# Designing a minibinder for a Nitrospirota nucleotidyltransferase domain

The target is a polymerase beta nucleotidyltransferase domain-containing protein from Nitrospirota, or possibly one domain of it.

Target sequence: MQKLNGYKMKELGIIAVYLFGSEAEGTTTVRSDIDIGIILKDPKKLEDTLPLYNAIYSELSKVFNPTFFKEIDIVFLQNAPITLQHNAIIYGKVIYEEDPIRRADYEERVINQYMDFKPILEYFDKVASKRYAS

Starting binder: SSYEEIEDIFENVLEKQIRSNPEAKDAILKNGESYFDAFAAIQEAAFDLYDELGADLETIEKVLEKVLAAIFSGSGDFSSAIAEFERLLQ

The two are predicted to dock like this:
């Protein structure tokens, strides 16, 4: 598999790229989207990601060859819900990182935030299950 | 689906509110069935405004931020929060 161009990723201000979803889990079909998570160095760029989107899509297309039935779905992970971020870092595959220490710092933050939120999710799951059981 | 988008937005707003207000986590864990019911009603109202009234997702997120902040400030019952949600979209 071709690798992402590290010089281009750094120029775009990307500190990490994750492959997640069905492609990372090896359950892909001809119609499964290719889920890509992006971590940006500058949090101000997360306020308007449109300028970066086309450049990132272009670089990803060189590696993944999107088709009519299999599109690249770009997620700027720092803008996503914490549960999605947690899924990406736990079950996803790192396909680019600028610096392992920066990536580890990001992942530690996500894990800590998720663990603070997890009891709420588990409680609501219990409430929902109780309602269906009764 | 668009309902899943509303759920994702709501979850994101809820997580941010809990992170900025540790007392909110304790309140939910003490009285979770009432919060579960209110949050389900708020998500359904948000979906209706998106689907039936054509509100964009950014507007829905901003209103959800205000509604959840009001709930956790101790300022209202959940019925008032739902009514305020509908008013803020005008």
């Amino acid at each position: 598999m071709q690798k992402l161009n590290g010089y281009k990723m750094k120029e775009l201000g990307i500190i990490a790229v994750y492959l997640f979803g069905s492609e990372a889990e090896g359950t892909t079909t001809v119609r499964s989207d290719i889920d890509i998570g992006i971590i940006l160095k500058d949090p101000k760029k997360l306020e308007d990601t449109l300028p970066l989107y086309n450049a990132i899509y272009s670089e990803l297309s060189k590696v993944f060859n999107p088709t009519f039935f299999k599109e690249i779905d770009i997620v700027f992970l720092q803008n996503a819900p914490i549960t999605l971020q947690h899924n990406a870092i736990i079950y996803g595959k790192v396909i680019y990182e600028e610096d392992p220490i920066r990536r580890a710092d990001y992942e530690e933050r996500v894990i800590n935030q998720y663990m603070d939120f997890k009891p709420i999710l588990e409680y609501f799951d219990k409430v929902a299950s109780k309602r269906y059981a009764s | 689906s668009s309902y899943e988008e509303i759920e994702d937005i709501f979850e994101n707003v809820l997580e941010k509110q809990i992170r900025s207000n540790p007392e909110a986590k304790d309140a939910i864990l003490k009285n979770g069935e009432s919060y579960f019911d209110a949050f389900a009603a708020i998500q359904e109202a948000a979906f209706d405004l998106y689907d039936e009234l054509g509100a964009d997702l950014e507007t829905i997120e901003k209103v959800l931020e205000k509604v959840l902040a009001a709930i956790f400030s101790g300022s209202g019952d959940f019925s008032s929060a739902i009514a305020e949600f509908e008013r803020l979209l005008q």

Every structure and binding change described here is a computed prediction, unconfirmed by measurement.

## Glutamate 11 to serine, leucine 29 to methionine

Q: The template, meaning the best design so far, begins as the starting binder. Its Glu11 hydrogen-bonds to target Thr83 and touches Phe117, while its Leu29 rests against target Ile120 and Tyr123. Is this pair of substitutions a predicted upgrade?

A: No, a large downgrade, with no reliable binding pose. Serine may be too short to reach Thr83, though methionine could also be responsible.

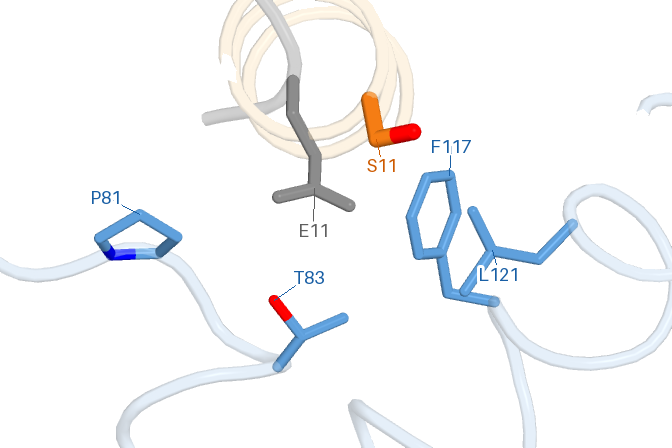
Glutamate 11 to serine near target Pro81, Thr83 and Phe117, with the old side chain gray, the new one orange and target residues blue. The close-ups each come from a single predicted structure, whose polar contacts are dashed; the description keeps to bonds found in a majority of the models.

## Isoleucine 28 to methionine

Q: Ile28, in the binder's second helix, lies against target Ile120 and Phe124. Does methionine weaken or strengthen predicted binding?

A: It weakens it sharply, leaving the mutant's placement uncertain. Both side chains are hydrophobic, so this patch may prefer isoleucine's compact, branched shape to a flexible chain.

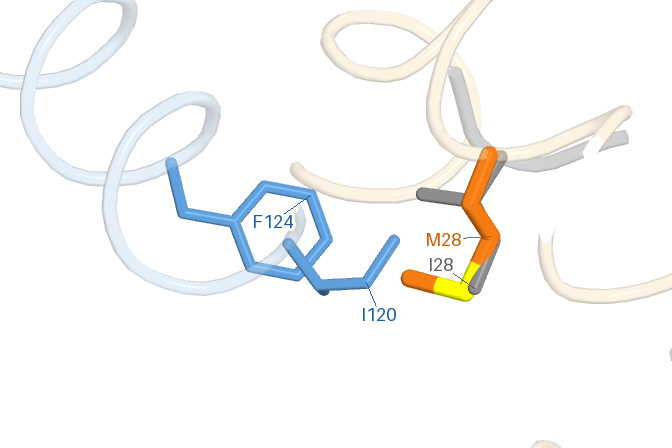
Isoleucine 28 to methionine, overlaid on the template's pose beside target Ile120 and Phe124.

## Leucine 14 to valine, arginine 19 to histidine

Q: In the binder's first helix, Leu14 touches target Phe117 and Arg19 touches target Gln113. Imagine a mutant differing only by valine and histidine here. How would its predicted affinity compare?

A: Much lower than the template's, with no dependable pose. Valine has less reach and suits helices less well, but its effect cannot be separated from histidine's.

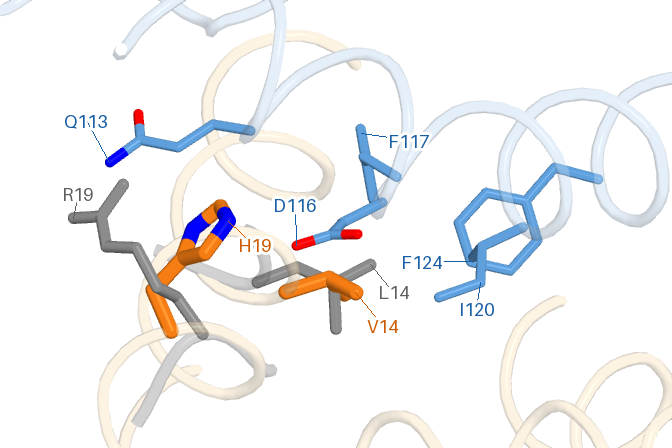
Leucine 14 to valine and arginine 19 to histidine, with target Gln113, Phe117 and Ile120.

## Glutamate 61 to arginine

Q: Glu61, in the binder's fourth helix, has no lasting contact with the target. Determine whether predicted binding rises with arginine.

A: Yes, it rises, and this mutant becomes the template. Arg61 has no lasting contact either. Elsewhere, binder Glu11 gains target Pro81, binder Asn12 hydrogen-bonds to the target's Asn79 backbone, and binder Leu29 gains target Pro119, while binder Ile18 loses target Phe117. Reversing a charge on this acidic binder may help it settle indirectly.

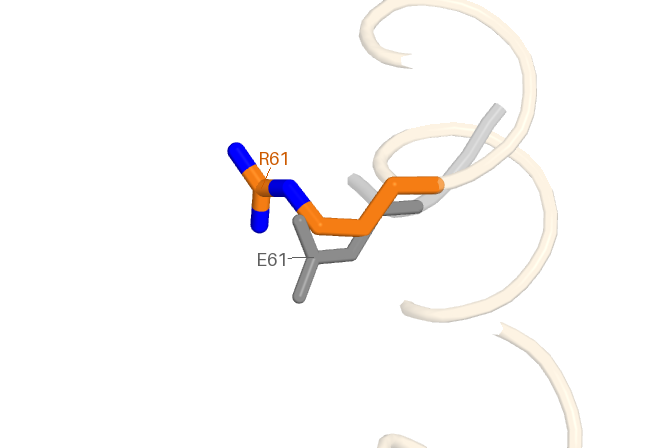
Glutamate 61 to arginine, with no target residue close enough to draw.

## Arginine 19 to leucine, leucine 29 to alanine

Q: Binder Arg19 meets target Gln113, and binder Leu29 now covers target Pro119, Ile120 and Tyr123. Are leucine and alanine at these positions a predicted upgrade?

A: No, a steep downgrade, with no convincing complex. Alanine probably leaves a hydrophobic patch uncovered, and leucine puts a greasy group beside polar Gln113. Either could matter.

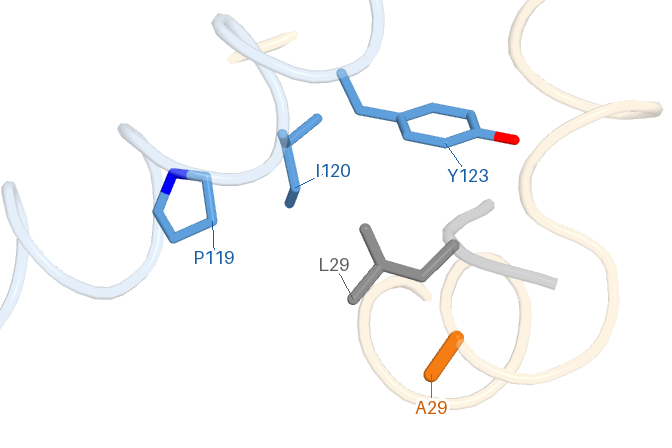
Leucine 29 to alanine beside target Pro119, Ile120 and Tyr123.

## Glutamate 11 to proline, leucine 14 to arginine

Q: Binder Glu11 hydrogen-bonds to the backbone and side chain of target Thr83 and touches Pro81 and Phe117. Binder Leu14 only grazes target Phe124. Do these substitutions weaken or strengthen predicted binding?

A: They weaken it greatly, and no trustworthy pose emerges. Proline cannot make those hydrogen bonds and may kink the helix, while arginine brings charge to a hydrophobic area.

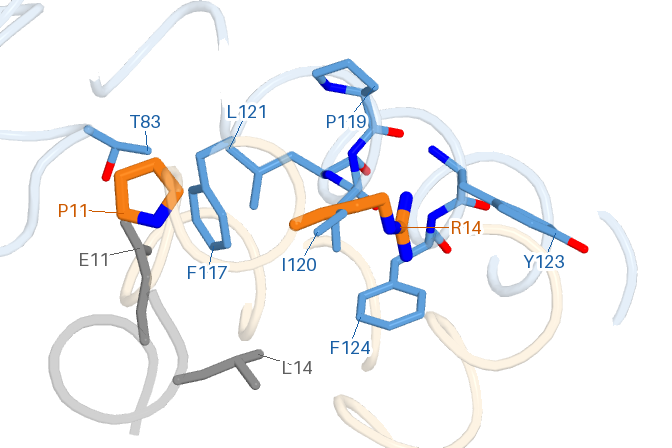
Glutamate 11 to proline and leucine 14 to arginine, overlaid on the template's pose near target Thr83, Phe117 and Phe124.

## Arginine 19 to serine

Q: Binder Arg19 leans on target Gln113. Imagine serine there as the only substitution. How would predicted affinity compare?

A: Far lower, with the binder's position unresolved. Arginine seems to matter in this particular template, though its modest contact hardly explains so large a drop.

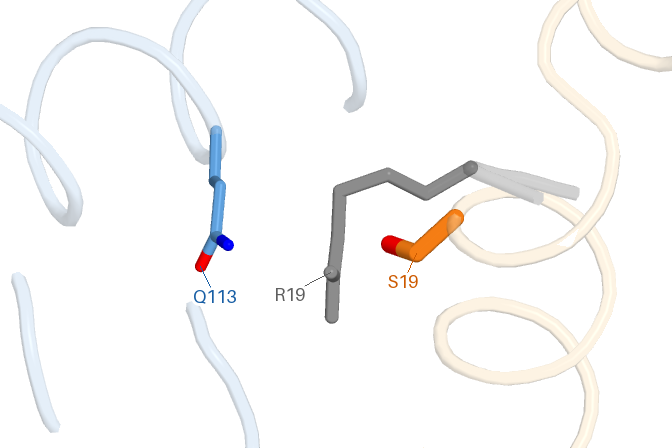
Arginine 19 to serine beside target Gln113.

## Leucine 14 to glycine, leucine 29 to tyrosine

Q: Binder Leu14 brushes target Phe124, and binder Leu29 sits against target Pro119, Ile120 and Tyr123. Determine whether predicted binding rises with glycine and tyrosine.

A: No, it falls heavily, without a credible pose. Glycine may loosen the first helix, tyrosine may be too bulky, or both.

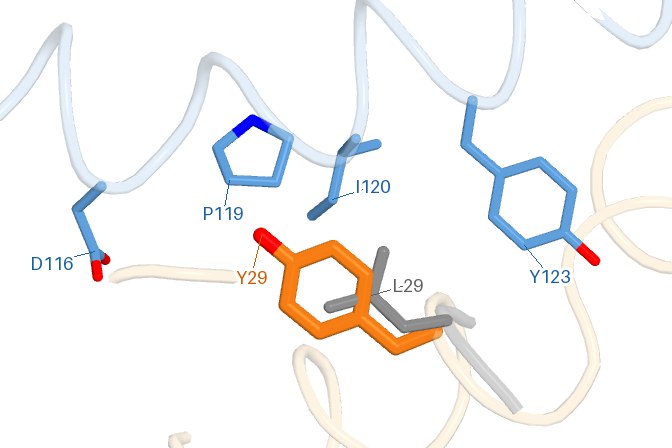
Leucine 29 to tyrosine, overlaid on the template's pose by target Pro119, Ile120 and Tyr123.

## Glycine 32 to glutamate

Q: Gly32, in the binder's third helix, hydrogen-bonds through its backbone to target Tyr123. Is glutamate a predicted upgrade?

A: No, a major downgrade, with no clear docking position. A long, charged side chain may be hard to accommodate so near the tyrosine ring.

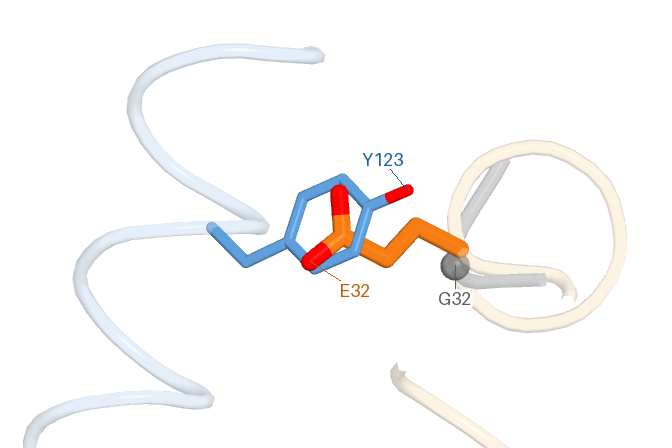
Glycine 32 to glutamate, overlaid on the template's pose beside target Tyr123.

## Glutamate 15 to tryptophan, isoleucine 18 to tyrosine

Q: Binder Glu15 lies against target Ile82 and Phe117, and binder Ile18 against target Ile120. Do aromatic residues here weaken or strengthen predicted binding?

A: They weaken it severely, and the pose becomes unreliable. Although the target surface is hydrophobic, one or both rings probably crowd it.

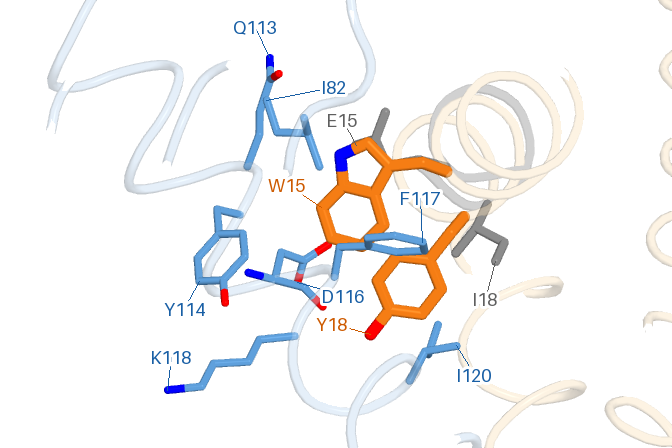
Glutamate 15 to tryptophan and isoleucine 18 to tyrosine, overlaid on the template's pose near target Ile82, Phe117 and Ile120.

## Arginine 19 to glutamine, leucine 29 to phenylalanine

Q: Binder Arg19 contacts target Gln113, and binder Leu29 contacts target Pro119, Ile120 and Tyr123. Imagine glutamine and phenylalanine instead. How would predicted affinity compare?

A: Much lower, with no settled pose. Leucine may fit best at 29, but every replacement for it comes with a second substitution, so that remains an inference.

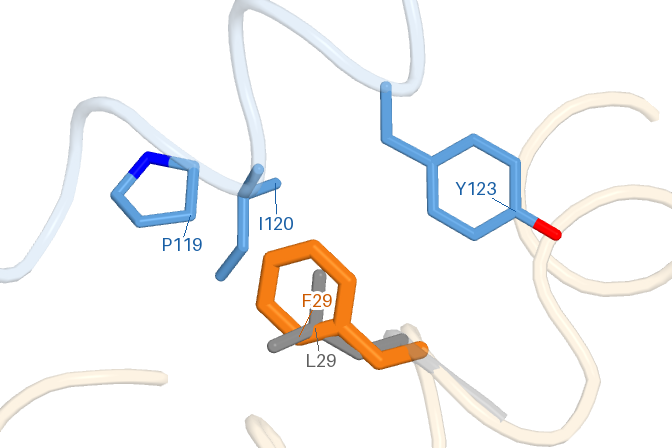
Leucine 29 to phenylalanine, overlaid on the template's pose by target Pro119, Ile120 and Tyr123.

## Arginine 19 to serine, phenylalanine 36 to tyrosine

Q: Binder Arg19 touches target Gln113, while binder Phe36 nestles against target Phe124, Val127 and Ala128. Determine whether predicted binding rises with serine and tyrosine.

A: No, it falls a long way, and the complex is poorly defined. Ser19 alone causes a large drop in this template, so little can be inferred about tyrosine.

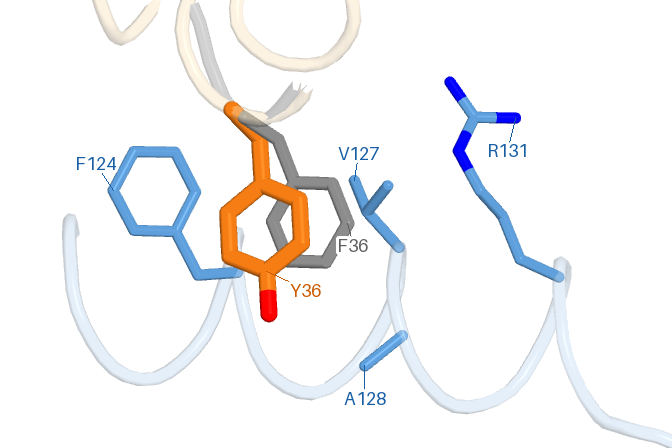
Phenylalanine 36 to tyrosine, overlaid on the template's pose near target Phe124, Val127 and Ala128.

## Glutamine 17 to alanine, phenylalanine 36 to tyrosine

Q: Binder Gln17, in the first helix, makes no persistent target contact. Binder Phe36 rests on target Phe124, Val127 and Ala128. Are alanine and tyrosine a predicted upgrade?

A: Yes, an upgrade, and both enter the template. Tyr36 keeps the same partners, Ala17 stays off the interface, and binder Leu29 loses target Pro119. The contacts do not explain the gain, though alanine may steady the helix.

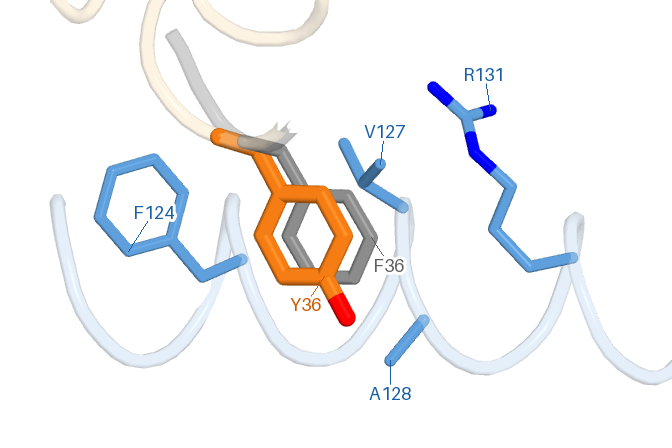
Phenylalanine 36 to tyrosine with target Phe124, Val127, Ala128 and Arg131.

## Glutamate 15 to serine, arginine 19 to serine

Q: Binder Glu15 touches target Ile82 and Phe117, and binder Arg19 touches target Gln113. Does serine at both positions weaken or strengthen predicted binding?

A: It strengthens it, and this mutant becomes the template. Both serines keep those contacts, and Ser19 adds a hydrogen bond to target Asp116. Binder Glu11 now touches target Ile82 and bonds to its backbone, while binder Asn12 switches its backbone partner from target Asn79 to Gln78. Binder Lys25 and Gly32 lose their hydrogen bonds to the target's Asp116 backbone and Tyr123, respectively.

Shortening both residues, a helical turn apart, may let the helix reseat. Ser19's earlier losses suggest that it depends on Ser15, the newer template, or both.

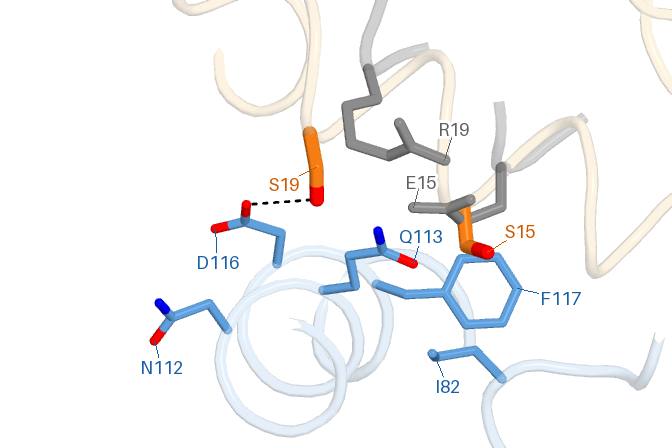
Glutamate 15 to serine and arginine 19 to serine, with target Ile82, Gln113, Asp116 and Phe117.

## Glycine 32 to proline

Q: Binder Gly32 now only skims target Tyr123 and Phe124. Imagine proline as the sole substitution. How would predicted affinity compare?

A: Roughly unchanged, so the template stays. Pro32 skims the same residues, and binder Ser19 loses contact with target Gln113. Proline may be tolerated because it is compact and uncharged, and this template already lacks the backbone hydrogen bond at 32.

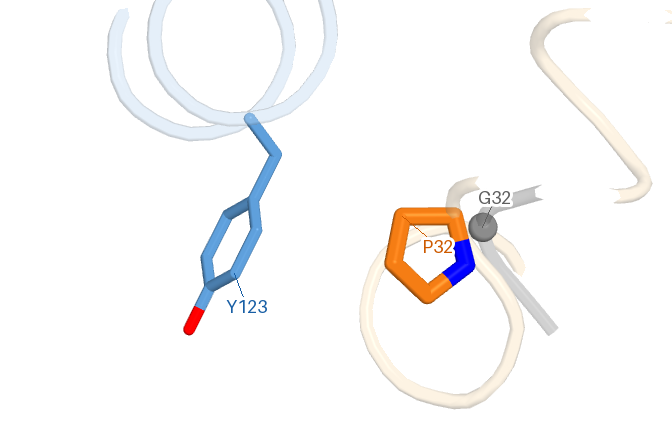
Glycine 32 to proline beside target Tyr123.

## Alanine 38 to valine, threonine 59 to aspartate

Q: Neither Ala38, in the binder's third helix, nor Thr59, in its fourth, touches the target consistently. Determine whether predicted binding rises with valine and aspartate.

A: No, it stays flat, and neither is kept. The new residues also remain off the interface, which probably explains the lack of effect.

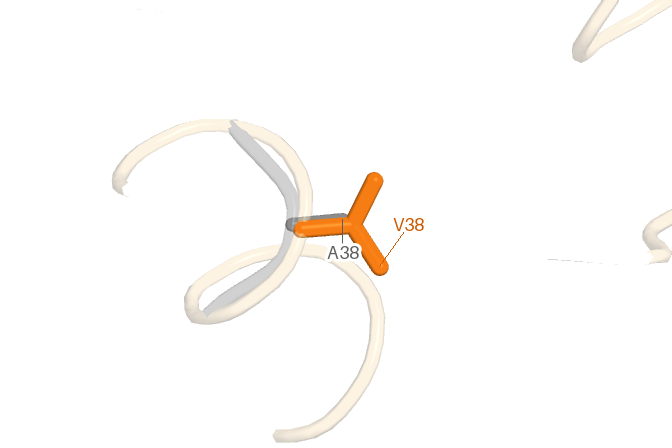
Alanine 38 to valine, with no target residue near enough to draw.

## Serine 15 to phenylalanine, lysine 62 to asparagine

Q: Binder Ser15 sits against target Ile82 and Phe117, and binder Lys62 forms a salt bridge with target Glu47. Are phenylalanine and asparagine a predicted upgrade?

A: No, a large downgrade, with no reliable pose. A ring at 15 may crowd the interface, as suspected for tryptophan, but asparagine also removes the charge needed for the salt bridge.

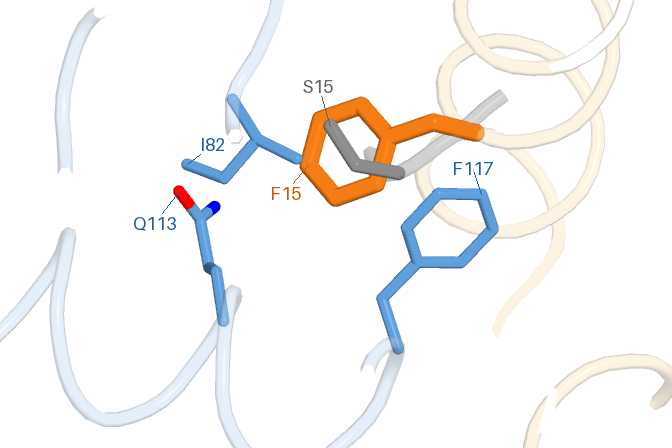
Serine 15 to phenylalanine near target Ile82, Gln113 and Phe117.

## Lysine 16 to glutamine, tyrosine 36 to phenylalanine

Q: Binder Lys16 hydrogen-bonds to the target's Gln78 backbone, and binder Tyr36 contacts target Phe124, Val127 and Arg131. Do these substitutions weaken or strengthen predicted binding?

A: Neither; it holds steady, and the template stays. Gln16 merely brushes target Gln78 and Gln113, while Phe36 keeps tyrosine's partners and adds Ala128. Unless the effects cancel, both the lysine's hydrogen bond and the tyrosine's hydroxyl seem dispensable.

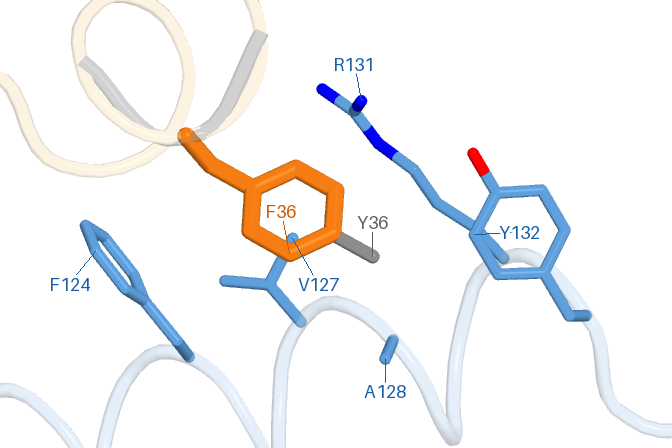
Tyrosine 36 to phenylalanine with target Phe124, Val127, Ala128 and Arg131.

## Glutamate 11 to aspartate, serine 15 to alanine

Q: Binder Glu11 touches target Pro81, Ile82 and Phe117, hydrogen-bonding to the Ile82 and Thr83 backbone and the Thr83 side chain. Binder Ser15 touches target Ile82 and Phe117. Imagine aspartate and alanine instead. How would predicted affinity compare?

A: Lower, so the template stays. Ala15 keeps serine's contacts, but Asp11 loses the hydrogen bonds and only grazes Pro81 and Phe117. Aspartate's shorter reach is the likelier cause, although it is not tested alone.

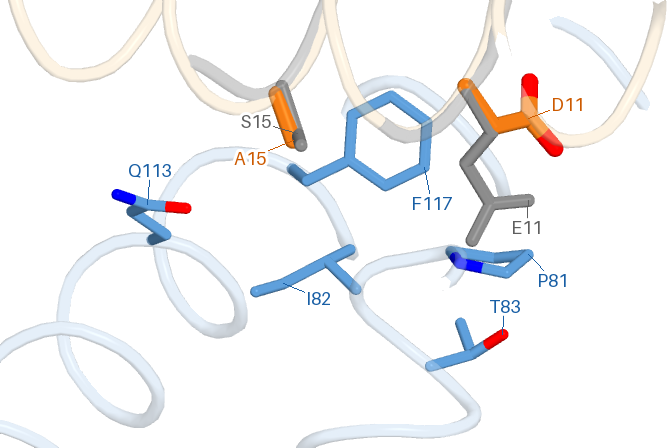
Glutamate 11 to aspartate and serine 15 to alanine, with target Pro81, Ile82, Thr83 and Phe117.

## The final design

The best design overall has this sequence: SSYEEIEDIFENVLSKAISSNPEAKDAILKNGESYYDAFAAIQEAAFDLYDELGADLETIRKVLEKVLAAIFSGSGDFSSAIAEFERLLQ

It carries glutamate 15 to serine, glutamine 17 to alanine, arginine 19 to serine, phenylalanine 36 to tyrosine and glutamate 61 to arginine. It is predicted to bind far better than the starting binder, with a confidently modelled interface in which Arg61 now hydrogen-bonds to the target's Asn79 backbone.

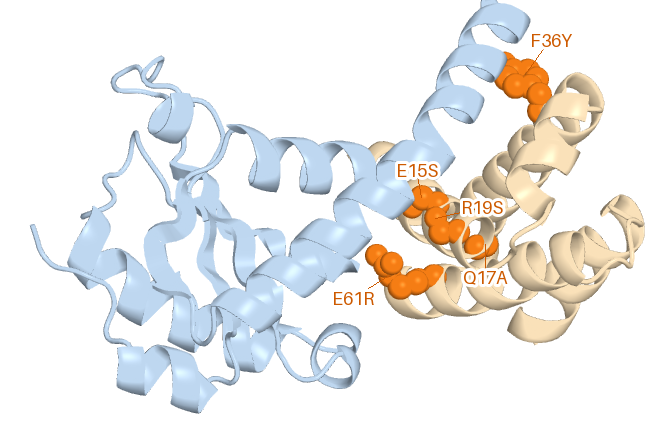
The final complex, with the target pale blue, the binder pale orange and side chains that differ from the start as orange spheres.

## What this target wants from a binder

Around target residues Gln78 to Thr83, the predictions favor polar side chains that reach the backbone: Glu11, for which aspartate appears too short, and Asn12. Nearby, they favor a small residue at binder position 15, paired with Ser19 facing target Asp116, and arginine over glutamate at 61.

Along the target's hydrophobic stripe of Phe117, Ile120, Tyr123, Phe124 and Val127, they favor binder Leu14, Ile18, Ile28, Leu29 and Phe39, with either phenylalanine or tyrosine at 36. At the edges, the modelled salt bridges join binder Lys25 to target Asp116, binder Glu33 and Asp37 to target Arg131, and binder Lys62 to target Glu47.

The predictions argue against methionine at 28, glutamate at 32, and replacing Arg19 without regard to its surroundings. Less firmly, because the evidence comes from paired substitutions, they argue against shortening Glu11, replacing Leu14 or Leu29, and placing large rings at 15 or 18.